The target was a glutathione peroxidase from Betaproteobacteria, or possibly one domain of it: MTDAIARPELPDHLSIDPSSKFFVAAVFEHDIGIRFNGKDRNDVEEYSVSEGWVKVPAGKTLDRKGRPLLIKLKGTVEAYYR

The starting binder was an antibody Fv, numbered sequentially along each chain: VH: QVQLVQSGAEVKKPGASVKVSCKAFGYNFTDYFLHWVRQAPGQGLEWVGWIDPESGNTNYAQKFQGRVTMTRDTSISTAYMELSRLRSDDTAVYYCARQPNLPGRLSIWGQGTMVTVSS VL: DIQMTQSPSSVSASVGDRVTIACRASESISLYLNWYQQRPGKAPQLLIYAAKNLYSGVPSRFSGSGSGTDFTLTINSLQPEDFATYYCQQYFSYSVTFGGGTKLEIK

The heavy chain met the target at Ile16, Phe28, His30, Asp31, Asn42 and Arg82. The light chain covered the target's Asp17 to Ser19 loop, helical Glu29, strand residues Glu45 and Pro57, and the loop around Arg67. All structures were computed, and every statement about binding came from a prediction of interface quality rather than a measurement. Each mutant was compared with the parent sequence, meaning the best design up to that point.

The light Y49A mutation greatly reduced predicted binding. Although a framework residue, light Tyr49 had rested against target Glu29 and formed a hydrogen bond with it. Alanine has neither the reach nor the hydroxyl for this, which probably explained the loss, but the mutant could not be placed reliably on the target.

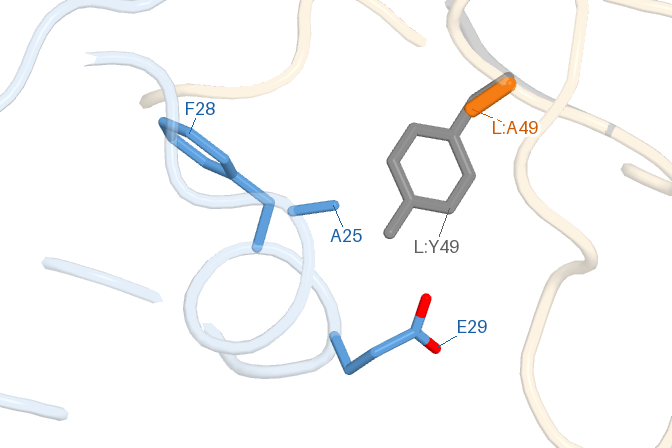
Light Y49A is overlaid on the parent pose near target Ala25, Phe28 and Glu29, with the old side chain gray, the new one orange and target residues blue. Dashes in these pictures mark polar contacts in a single prediction; the discussion ignores those that don't recur across predictions.

With light F92D, predicted binding was also sharply reduced. The phenylalanine had lain against target Lys65 and Arg67, with its backbone hydrogen-bonded to the latter. Aspartate might seem a natural partner for these basic residues, yet no dependable model of the complex emerged. Their long aliphatic stems apparently suited an aromatic ring better than a short carboxylate.

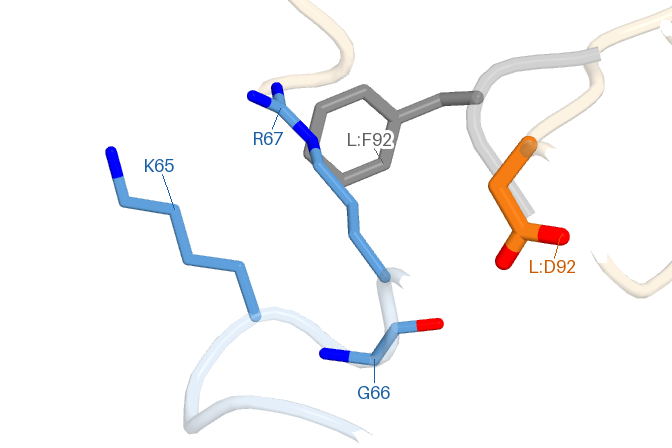
Light F92D is shown with target Lys65, Gly66 and Arg67.

Light Y32I reduced predicted binding. The tyrosine had touched target Asp17 and Pro18 and hydrogen-bonded to Asp17. Isoleucine contacted target Pro18 and Arg67 but offered the aspartate no polar partner, and light Leu31 lost touch with target Ser19. A new hydrogen bond from heavy Asn101 to the backbone of target Ile32 evidently did not compensate.

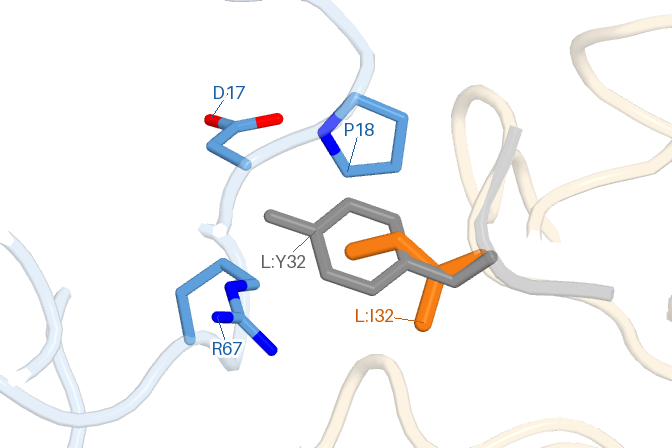
Light Y32I is shown with target Asp17, Pro18 and Arg67.

The light S93G mutation greatly improved predicted binding, and this mutant became the parent sequence. Serine had only grazed target Gly66, and glycine only grazed Gly66 to Pro68, so the main changes lay elsewhere. Light Tyr32 gained a hydrogen bond to target Arg67, and heavy Asn101 gained one to the backbone of target Ile32. Light Tyr94 exchanged its bond to target Glu45 for one to the Gly59 backbone. Glycine's conformational freedom may have let light CDR3 settle more favorably.

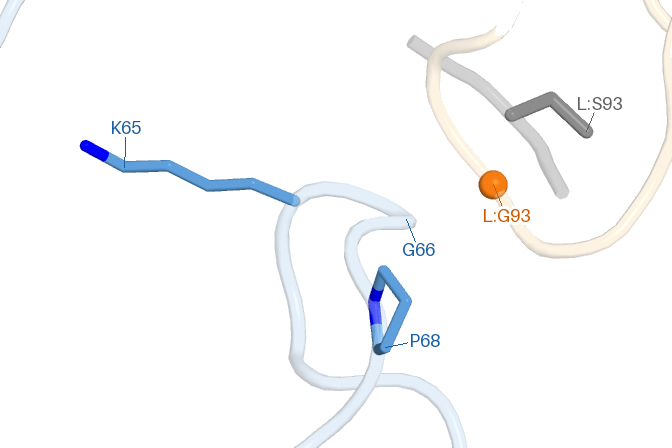
Light S93G is shown with target Lys65, Gly66 and Pro68.

In the heavy N101I mutant, predicted binding was greatly reduced. The asparagine had nestled against target Ile32 and hydrogen-bonded to its backbone. The mutant's binding geometry was uncertain, but a branched hydrocarbon cannot satisfy a backbone polar group, so the amide was probably important.

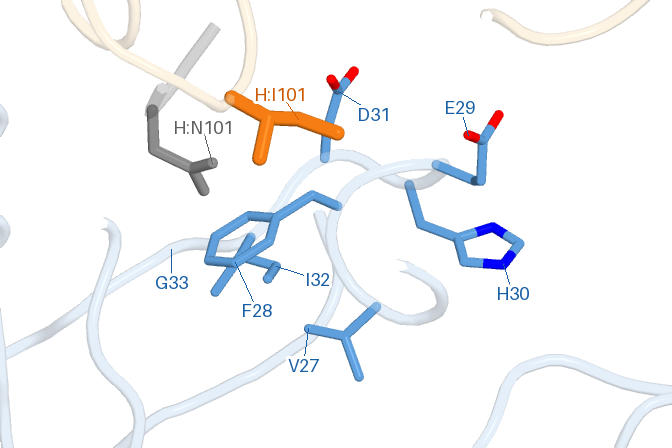
Heavy N101I is overlaid on the parent pose beside target Val27 through Gly33.

Predicted binding was much reduced by light Y32N. In the parent sequence, this tyrosine now bridged target Asp17 and Arg67 through hydrogen bonds while lying against both and against Pro18. Asparagine is polar but was probably too short to span that space, although the model was too uncertain to show its contacts.

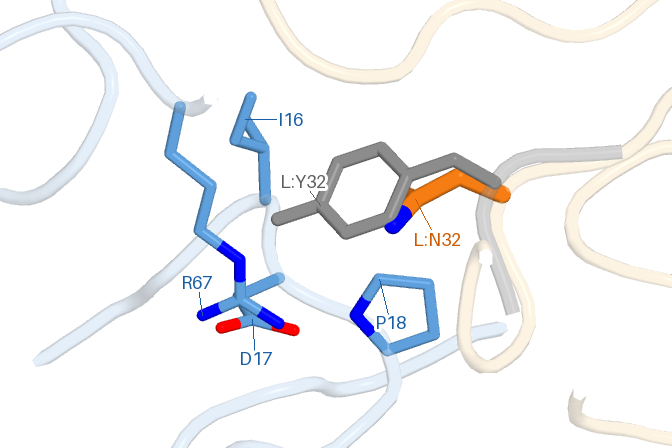
Light Y32N is shown with target Ile16, Asp17, Pro18 and Arg67.

Light Y32R strongly reduced predicted binding as well. Arginine formed a salt bridge with target Asp17 and still touched Pro18, but it did not engage Arg67, whose charge may have repelled it. Light Phe92 and Tyr94 lost hydrogen bonds to target Arg67 and Thr61, respectively, and light Leu31 parted from target Ser19. The salt bridge thus came at the expense of the surrounding network.

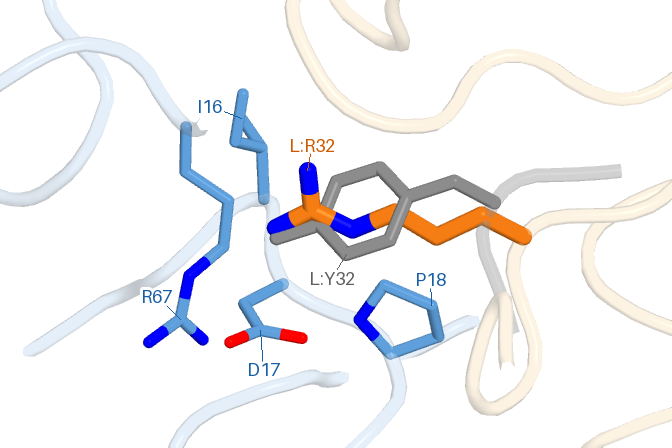
Light Y32R is shown with target Ile16, Asp17, Pro18 and Arg67.

Heavy D52N improved predicted binding and was carried forward. Both side chains hydrogen-bonded to target Asn42, so the contacts did not explain the gain. One possibility was that a neutral amide sat more comfortably than a carboxylate beside a target segment containing Asp40 and Asp43.

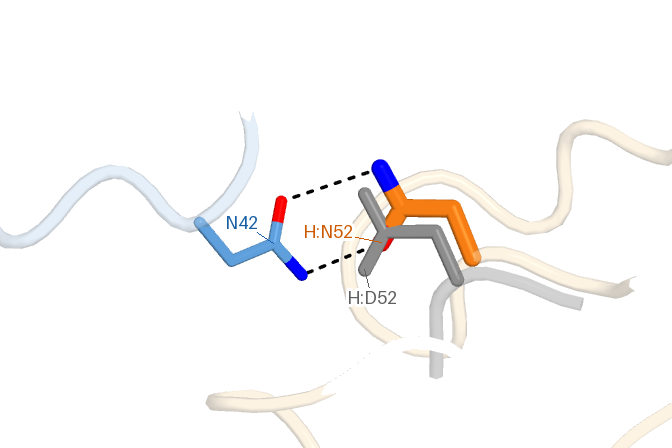
Heavy D52N is shown with target Asn42.

Light S30A left predicted binding essentially unchanged and was not retained. Either residue merely brushed target Ser19, suggesting that the binder's hydroxyl contributed little. The neighboring light Leu31 lost its contact with Ser19 at no evident cost.

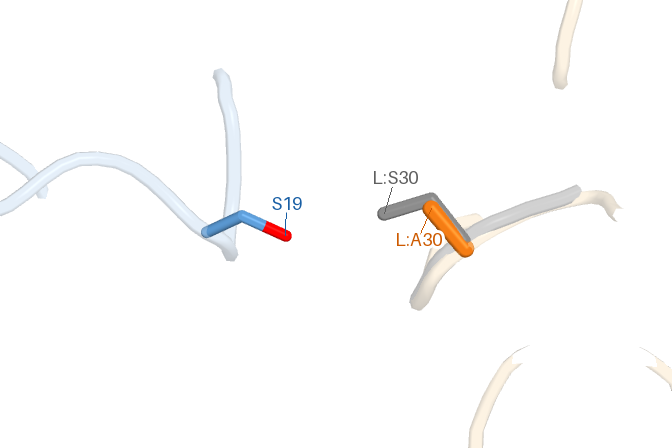
Light S30A is shown with target Ser19.

The light L31F mutation greatly reduced predicted binding. Leucine had fitted against target Pro18 and Ser19, whereas the mutant yielded no trustworthy arrangement of the complex. The larger, rigid ring may have crowded this loop despite preserving hydrophobic character.

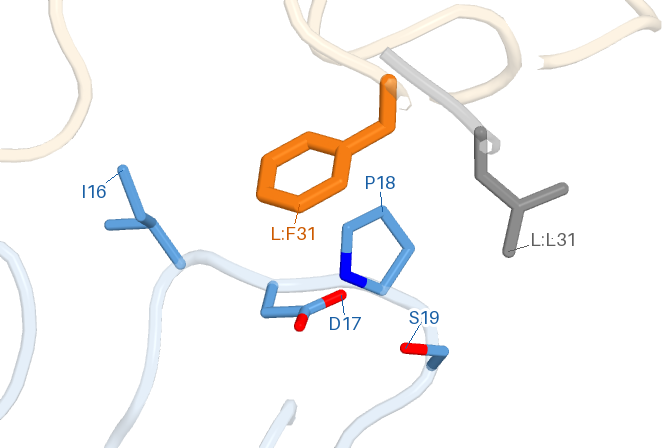
Light L31F is shown with target Ile16 through Ser19.

After heavy F33Y, predicted binding was about the same, and the parent sequence was kept. Both rings rested on target Asn42, and the added hydroxyl found no new partner on the target.

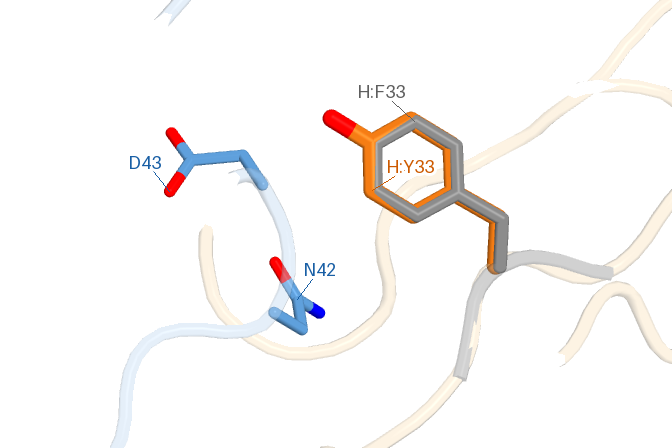
Heavy F33Y is shown with target Asn42 and Asp43.

Predicted binding improved with heavy P100Q, which entered the parent sequence. Proline had made no consistent target contact, and glutamine only skimmed target Asp31. The adjacent heavy Asn101, however, gained a hydrogen bond to the backbone of target Phe28. Release from the proline ring may have allowed heavy CDR3 to position that asparagine better.

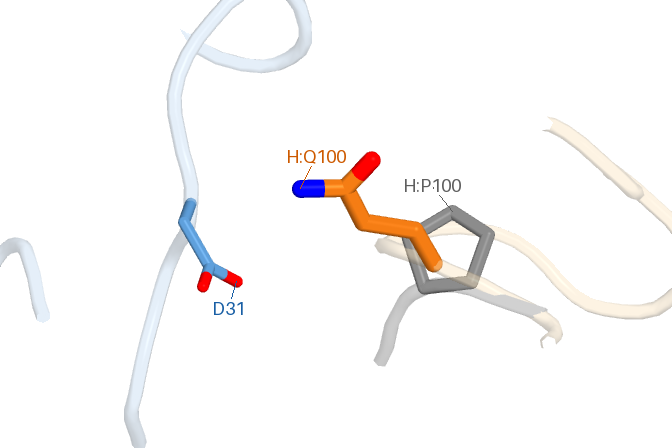
Heavy P100Q is shown with target Asp31.

Light A50I reduced predicted binding. Isoleucine kept alanine's contact with target Pro18 and also reached Phe23. Meanwhile, heavy Asn101 lost its bond to target Phe28, light Leu31 no longer touched target Ser19, and light Tyr32 no longer lay against target Asp17. The added bulk probably displaced more useful contacts.

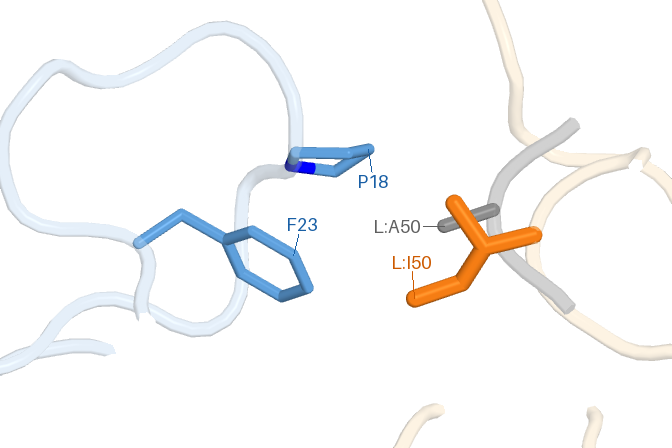
Light A50I is shown with target Pro18 and Phe23.

For light Y32T, predicted binding was again reduced. Threonine touched target Pro18 but lost tyrosine's hydrogen bonds and packing with Asp17 and Arg67, while light Tyr94 stopped packing against target Thr61. Like the other replacements here, it seemed unable to supply the combination of a broad ring and a distant hydroxyl.

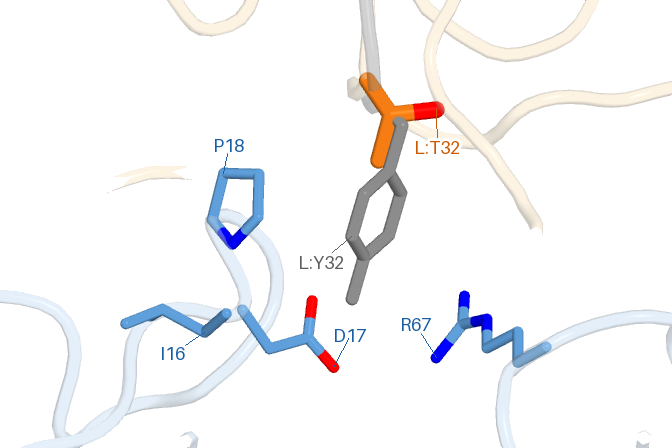
Light Y32T is shown with target Ile16, Asp17, Pro18 and Arg67.

The light L54H mutation made no appreciable difference to predicted binding and was not kept. Leucine had scarcely reached target Glu29, and histidine made no persistent contact, consistent with a peripheral position.

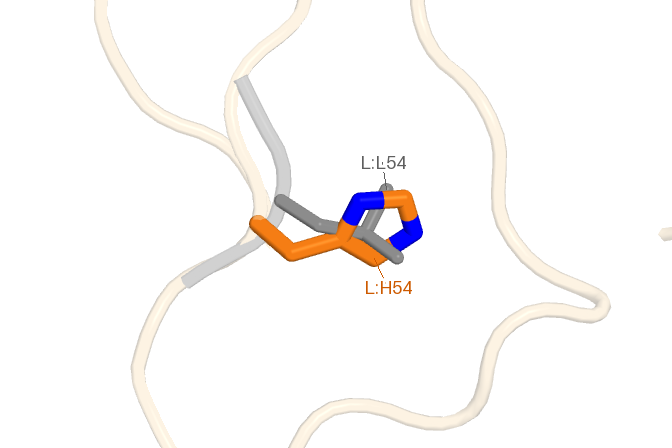
Light L54H is shown with no target residue close enough to be drawn.

The best design combined light S93G, heavy D52N and heavy P100Q. Its interface was modelled with confidence, and its predicted binding was greatly improved over the start. Its sequence was: VH: QVQLVQSGAEVKKPGASVKVSCKAFGYNFTDYFLHWVRQAPGQGLEWVGWINPESGNTNYAQKFQGRVTMTRDTSISTAYMELSRLRSDDTAVYYCARQQNLPGRLSIWGQGTMVTVSS VL: DIQMTQSPSSVSASVGDRVTIACRASESISLYLNWYQQRPGKAPQLLIYAAKNLYSGVPSRFSGSGSGTDFTLTINSLQPEDFATYYCQQYFGYSVTFGGGTKLEIK

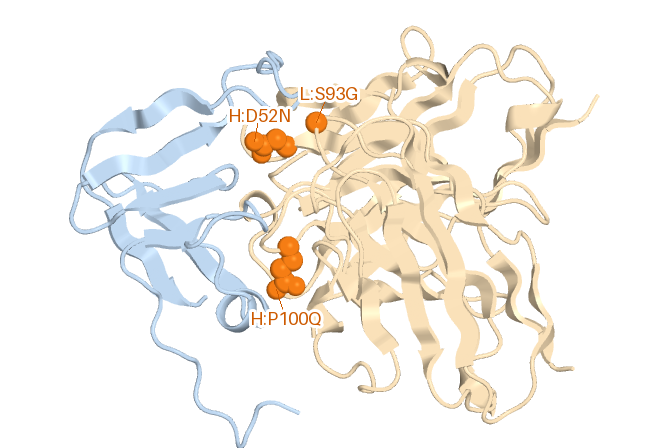
The final complex is shown with the target pale blue, the binder pale orange and the side chains that differ from the start as orange spheres.

Overall, the predictions favored aromatic residues on the light chain: Tyr32 between target Asp17 and Arg67, Tyr49 against target Glu29, and Phe92 along target Lys65 to Arg67. On the heavy chain they favored neutral amides, with Asn101 bonding to the target backbone at Phe28, His30 and Ile32, and Asn52 facing target Asn42. Heavy Leu102 and Pro103 covered target Ile16, and light Tyr94 lay along the target's Gly59 to Leu62 loop, although these positions were not varied.

Beside the contact residues, the predictions preferred light Gly93 and heavy Gln100, probably because they helped their neighbors fit. They disfavored extra bulk at light 31 and 50 near target Pro18, a hydrophobic replacement for heavy Asn101, and every tested substitution of the light-chain aromatics, even those offering a complementary charge.